Engineer: The target is a DUF2812 domain-containing protein from Veillonella, possibly just one domain of it: MCVLYKVDNQLKTQYSASQEIFWAELRTLTNEVDLKVDSITPFIFDISTLSPHFVVKFMDVDDSNNIKKFISKNGWELSGNYYQKEIDGQLYYLSIKEDTPDEVVLEFSEKGL

The starting design is a 91-residue minibinder: NEFEKEKELYRKIKEDIEDELEKRLKENFKGLDKKKIESAISVAASIGFYLALQGKLTEKVKDKIIDAVVEFRKNGGRFSTVFELAEKVLQ

Co-folded model of the target and the binder:
């Protein structure tokens, strides 16, 4: 087996655990809510943010309240403008953005947004 | 430029995938608009990025990602399909 990319150990350490957690949270969501994905961005390009972010955009969303119900049911607690959840002793953050009724953006992070 | 390494890794993965994936999408769909092609490339590159961080992105796995994302587009872009594809790629 020949891997295509040599990945710096610092980069692997910084992102691997948070990526596994964010993918697992998305897996749990899609078991409860049927959603169409527009895009996934697993890291940050914005110089104003200094932490790993995982952003997924859904399209053709019938009722965003189903997404919010899932989030609340699955241990995410609303604190101000963001949801928070403790997973394996680490605090994670989730924001929901609804630019239009049928498009929903979820942003997961290790640090407050 | 604190995140330059992750941006460069993602860019390389995207470049290695996007031409073949776009070709395959155009072969399988007439009139697929640019936004839907870019969406498919985003999903494929994101899966590839995650697998590269795990040391699991090989030429064979890259081909599986491309196949899986073409299938994802055939199924209307449903997220449950993306999760199924990720499991198949890891097998």

How does it sit on the target?

Analyst: The predictions give it no reliable placement. Every structure and binding outcome here is computed rather than measured.

Engineer: Tell me what the binder swap S46D does to affinity for the target.

Analyst: Lowers it, by prediction. A small hydroxyl side chain in helix 2 becomes a negatively charged one, but neither design docks convincingly, so no particular contact can be blamed.

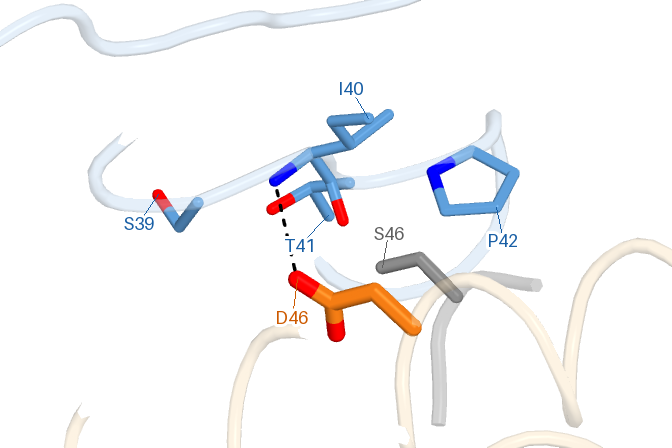
S46D with target Ser39, Ile40, Thr41 and Pro42, showing the old side chain in gray, the new in orange and target residues in blue. Here and below, any dashes link polar atoms that lie close in one sampled model; the text follows the consensus of the predictions, so the two can differ.

Engineer: What is the expected effect of Y10M with T58L?

Analyst: Essentially none. Helix 1 trades an aromatic ring for flexible methionine, and a loop threonine becomes a greasier leucine. The placement stays uncertain, and the start remains the running best.

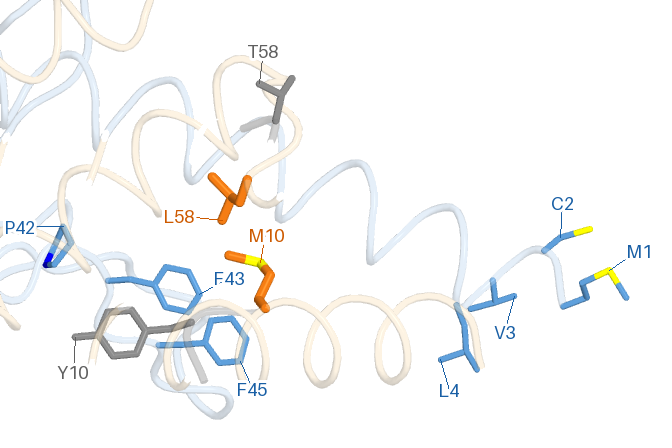
Y10M and T58L, with target Met1 to Leu4, Pro42, Phe43 and Phe45.

Engineer: Do L9Y and F83E make it a weaker binder?

Analyst: Yes, a weaker one is predicted. Helix 1 gains a ring, while helix 4 loses one for an acid. Losing hydrophobic surface could hurt, but there are no dependable contacts to confirm that.

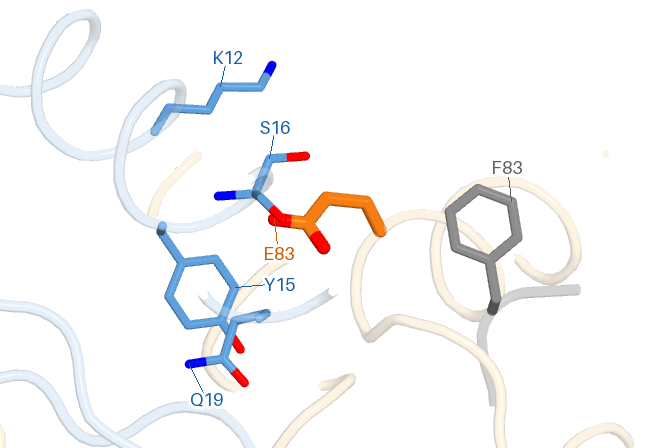
F83E, with the old binder laid onto the new pose, and target Lys12, Tyr15, Ser16 and Gln19.

Engineer: What do G76Q and F79H do to affinity?

Analyst: They lower the computed affinity. A loop loses glycine's flexibility, and helix 4 gets a more polar ring. With the docking unresolved, the cause stays open.

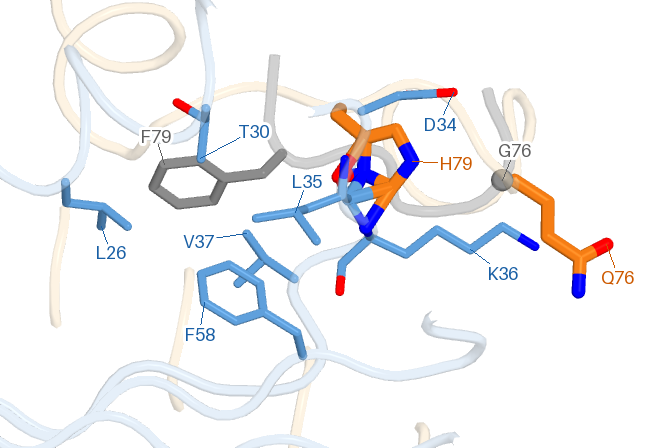
G76Q and F79H, with target Leu26, Thr30, Leu35, Val37 and Phe58.

Engineer: What should I expect from S80T with F83S?

Analyst: They are expected to diminish binding. Both are in helix 4, one adding a methyl group and the other replacing a large ring with a small polar group. Again, no trustworthy interface explains the result.

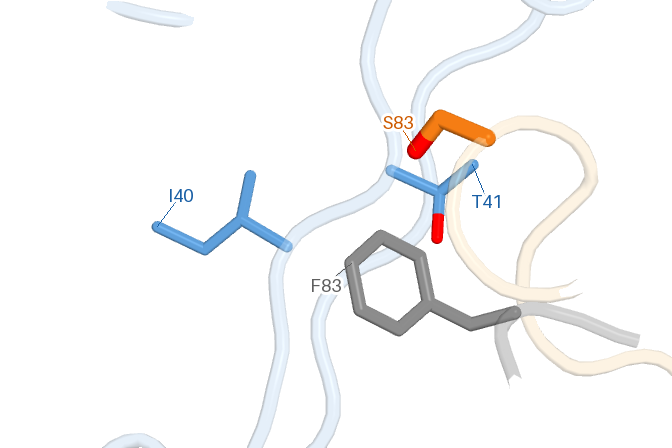
F83S, with the old binder overlaid on the new pose, and target Ile40 and Thr41.

Engineer: Is the variant with E2F and F83R weaker?

Analyst: Yes, as modelled. It puts a ring near the binder's N-terminus and a positive charge in helix 4. Three polar replacements of binder Phe83 have now fared worse, hinting that the ring is useful, though each has a companion swap and none docks reliably.

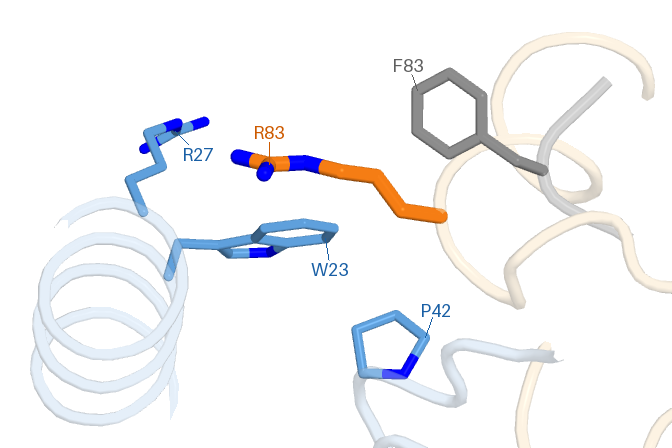
F83R, with the old binder laid onto the new pose, and target Trp23, Arg27 and Pro42.

Engineer: Tell me what S39Y and R78N do to affinity.

Analyst: They reduce it in the predictions. Helix 2 gains bulk and a loop loses a positive charge, but the placement is too uncertain to say which matters. The start is still the running best.

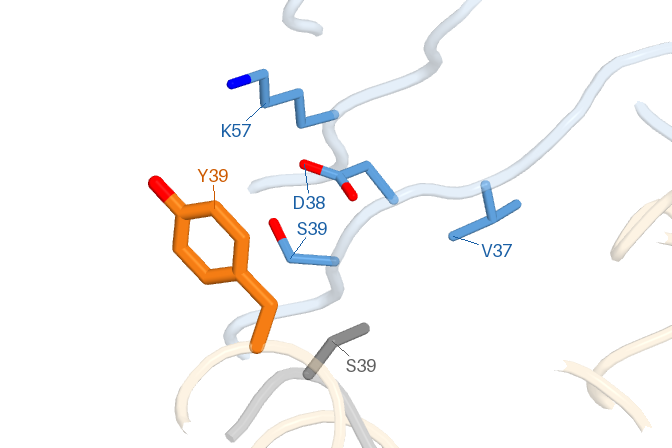
S39Y with target Val37, Asp38, Ser39 and Lys57.

Engineer: What is the expected effect of F79L with S80K?

Analyst: They are expected to enhance binding greatly, and the binder now has a well-defined placement. In its helix 4, Leu79 nestles against target Thr30, Val37 and Phe58, and makes a backbone-to-backbone hydrogen bond with target Leu35. Binder Lys80 only grazes target Thr30.

Leucine plausibly fits this largely hydrophobic spot between helix and strands better than a phenylalanine or histidine ring does, although the two swaps aren't separated. Both carry forward as the new running best.

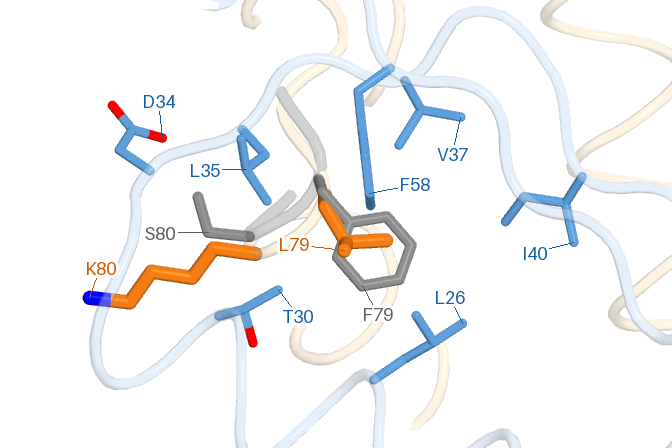
F79L and S80K, with target Leu26, Thr30, Leu35, Val37 and Phe58.

Engineer: Does L57V weaken that design?

Analyst: Yes, predicted binding is weaker. Either residue in this binder loop keeps a backbone hydrogen bond with target Leu4 and rests against target Tyr5. However, neighbouring binder Thr58 loses its contact with target Val3, so the shorter, beta-branched valine may shift the loop.

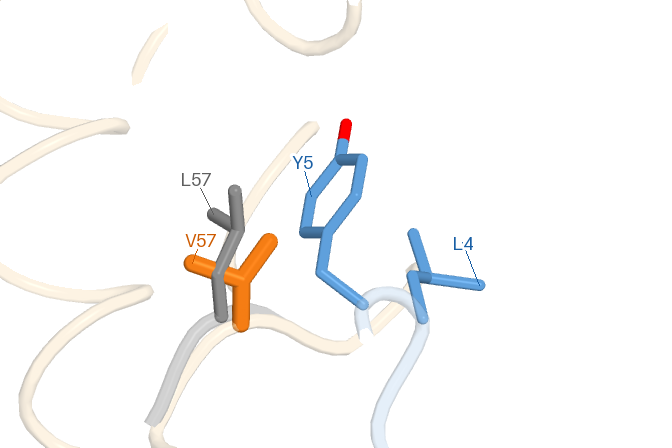
L57V with target Leu4 and Tyr5.

Engineer: What do F3V and Q54T do to affinity?

Analyst: They leave the predicted affinity about unchanged. Binder Phe3, in helix 1, lies against target Phe43, Phe45, Ser51 and Pro52, whereas valine meets Thr49 and Leu50 in the same target loop. Binder position 54, in helix 2, hardly reaches the target either way. Contacts gained and lost elsewhere may balance out, and neither swap is kept.

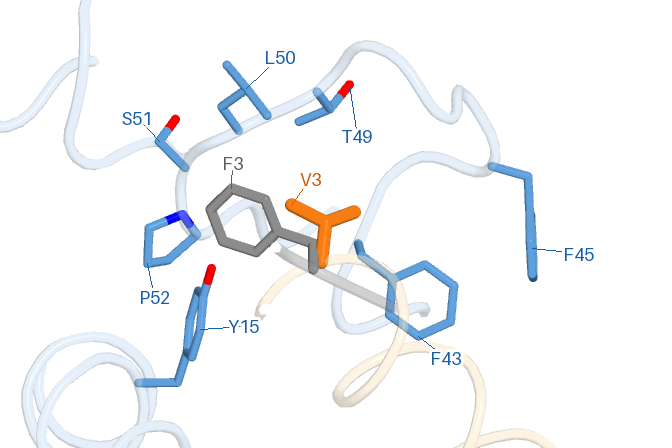
F3V with target Phe43, Phe45 and Thr49 to Pro52.

Engineer: How are E6L and E87D expected to affect binding?

Analyst: They are expected to enhance it, and both join the running best. Binder position 6, in helix 1, touches target Leu11, Tyr15 and Phe43 before and after, and such hydrophobic neighbours should suit leucine better than a charged glutamate. In helix 4, either acid at 87 forms a salt bridge with target Arg27.

Among other shifts, binder Ile47 picks up target Trp23, and binder Leu79 picks up target Leu26. The chemistry points to Leu6, but this pair alone can't assign the credit.

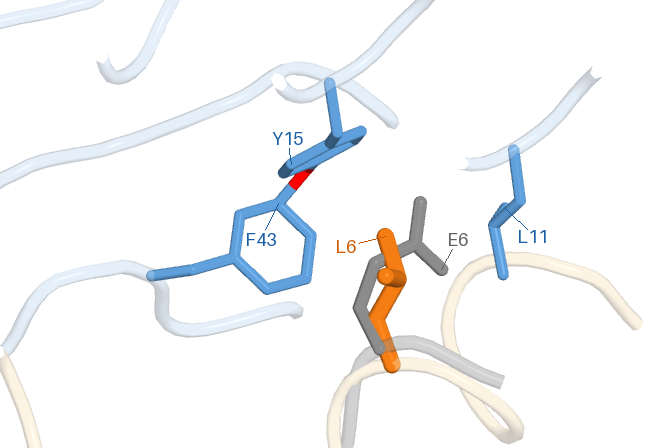
E6L with target Leu11, Tyr15 and Phe43.

Engineer: Does L79W make this a weaker binder?

Analyst: Yes, far weaker by prediction. Binder Leu79 contacts target Leu26, Thr30, Leu35, Val37 and Phe58. Tryptophan retains only Val37 and loses the backbone hydrogen bond to Leu35. Binder Val43 and Phe83 also lose their contacts with target Ile40 and Thr30, respectively. The likely reading is that the double ring is too large for this pocket and unsettles the surrounding interface.

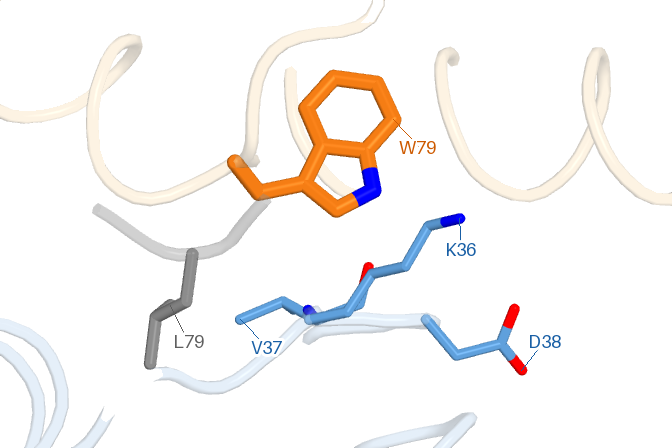
L79W, with the old binder overlaid on the new pose, and target Lys36, Val37 and Asp38.

Engineer: Tell me what E4D with V43S does to affinity.

Analyst: Lowers it sharply, as computed. Binder position 4 has no consistent target contact with either acid. Binder Val43, in helix 2, presses against Ile40 on a target strand, which serine scarcely reaches. Several helix 1 contacts slip too. Putting a small polar group opposite isoleucine is the likelier cause, though it isn't isolated.

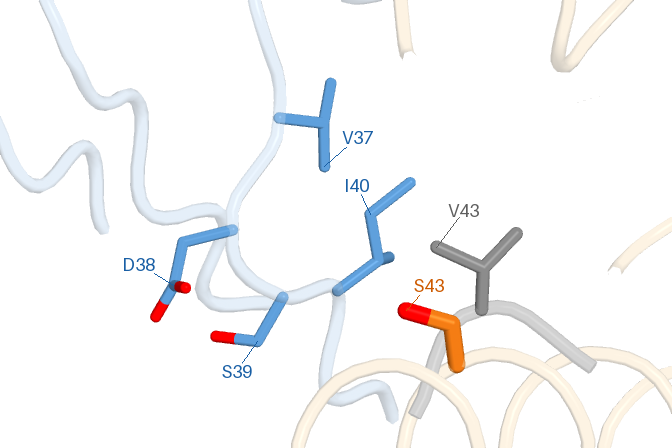
V43S with target Val37, Asp38, Ser39 and Ile40.

Engineer: What is the expected effect of S42L?

Analyst: It is expected to diminish binding. Binder Ser42, also in helix 2, sits against target Ser39 and hydrogen-bonds to the backbone of target Ile40. Leucine has no hydroxyl for that bond and merely brushes the strand. Binder Ser39 also loses its bond to the backbone of target Val37. The strand's exposed backbone seems to favor a small polar partner here.

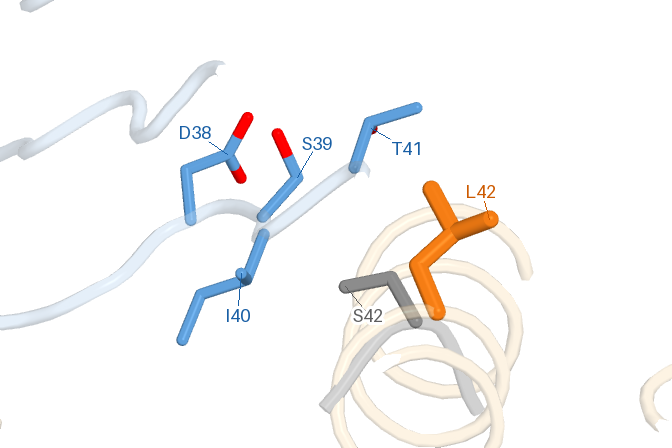
S42L with target Asp38, Ser39, Ile40 and Thr41.

Engineer: Is a variant with F3P and L6A weaker?

Analyst: Not weaker, just about equivalent in the predictions. Binder Pro3 gives up the ring's broad packing and only skims target Tyr15 and Thr49. Binder Ala6 keeps target Tyr15 but loses Leu11 and Phe43. Meanwhile, binder Tyr10 settles against target Phe43 and Phe45, which may compensate. The running best keeps Phe3 and Leu6.

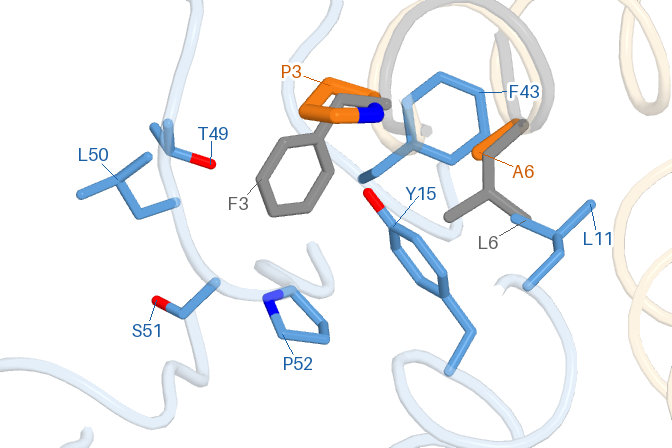
F3P and L6A, with target Leu11, Tyr15, Phe43 and Thr49 to Pro52.

Engineer: What does the reversal D87E do to affinity?

Analyst: Leaves the modelled affinity much the same, so binder Asp87 stays. Both acids pair with target Arg27, and glutamate's extra packing there brings no evident benefit. That suggests E6L drove the earlier joint gain.

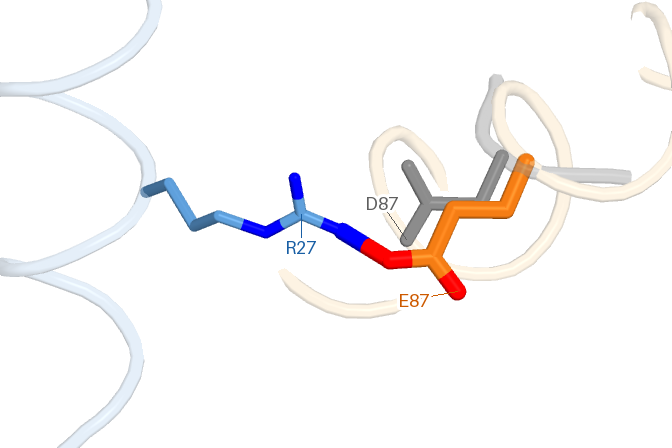
D87E with target Arg27.

Engineer: What should I expect from A86K?

Analyst: It is expected to enhance binding, and it enters the running best. Binder Ala86, in helix 4, makes no lasting target contact, while lysine reaches Trp23 on a target helix. Its long hydrocarbon stem can lie along the ring, and its charge may interact favorably with the aromatic face.

Distant contacts rearrange too, including a new hydrogen bond from binder Glu4 to the backbone of target Thr49, so the benefit may not be wholly local.

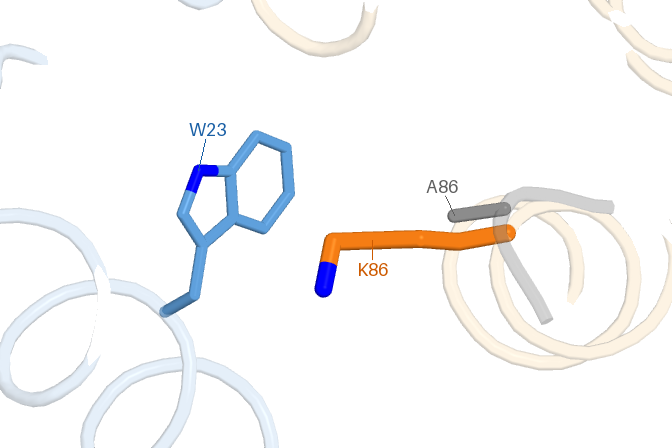
A86K with target Trp23.

Engineer: Do L6D and R78K make the binder weaker?

Analyst: Yes, it is predicted to be weaker. Binder Leu6 now contacts target Val7, Tyr15 and Phe43, whereas aspartate touches only target Leu11. In the binder loop, Lys78 preserves Arg78's salt bridge with target Asp34. It loses the packing against target Asp34 and Lys36, but also avoids sitting close to the latter's like charge.

An acid in the hydrophobic patch is a plausible culprit, consistent with leucine apparently beating glutamate there and alanine being tolerated. Still, R78K may contribute.

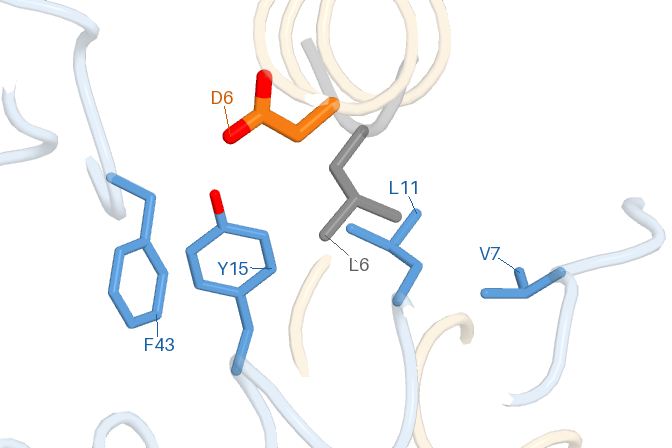
L6D with target Val7, Leu11, Tyr15 and Phe43.

Engineer: Tell me what D16E does to affinity.

Analyst: Leaves it about unchanged, by prediction. Binder Asp16, in helix 1, hydrogen-bonds to target Tyr5, while the longer glutamate finds no stable partner. Binder Leu9 and Ile13 lose that tyrosine as well. The contacts don't explain why these losses cost so little, and the swap isn't kept.

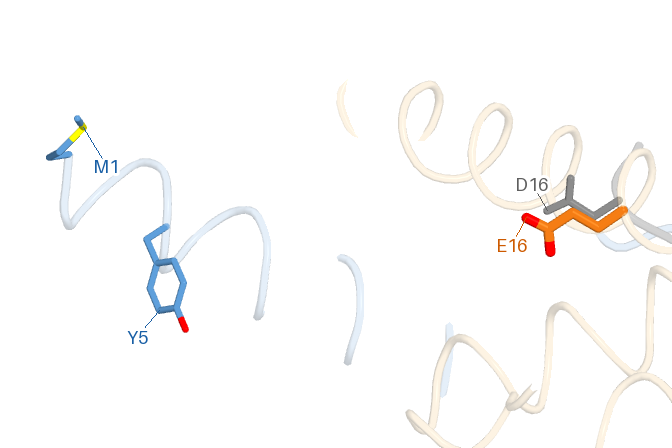
D16E with target Met1 and Tyr5.

Engineer: Which design is best overall?

Analyst: The one carrying E6L, F79L, S80K, A86K and E87D, which has a confidently modelled interface and is predicted to bind far better than the start: NEFEKLKELYRKIKEDIEDELEKRLKENFKGLDKKKIESAISVAASIGFYLALQGKLTEKVKDKIIDAVVEFRKNGGRLKTVFELKDKVLQ

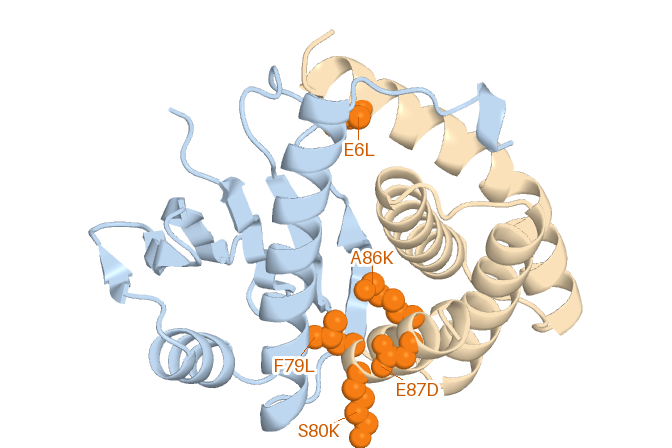
The whole final complex, with the target pale blue, the binder pale orange and side chains that differ from the start as orange spheres.

Engineer: So what does this target want from a binder?

Analyst: The predictions favor leucine at binder position 79, in the pocket formed by target Leu26, Thr30, Leu35, Val37 and Phe58. Along helix 2, they favor a small hydrogen-bonding serine at 42 for the backbone of target Ile40, and probably hydrophobic valine at 43 to pack against that residue.

In binder helix 4, they favor lysine at 86 against target Trp23, and apparently phenylalanine at 83, which in the final design covers target Trp23, Leu26, Arg27 and Thr30. Either acid at binder position 87 serves target Arg27. Binder position 6 seems best nonpolar beside target Tyr15, while binder positions 3 and 16 are more forgiving.

The predictions argue against tryptophan at binder position 79, leucine at 42 and valine at 57. With less certainty, since the swaps come paired, they also discourage polar residues at 43 or 83 and an acid at 6.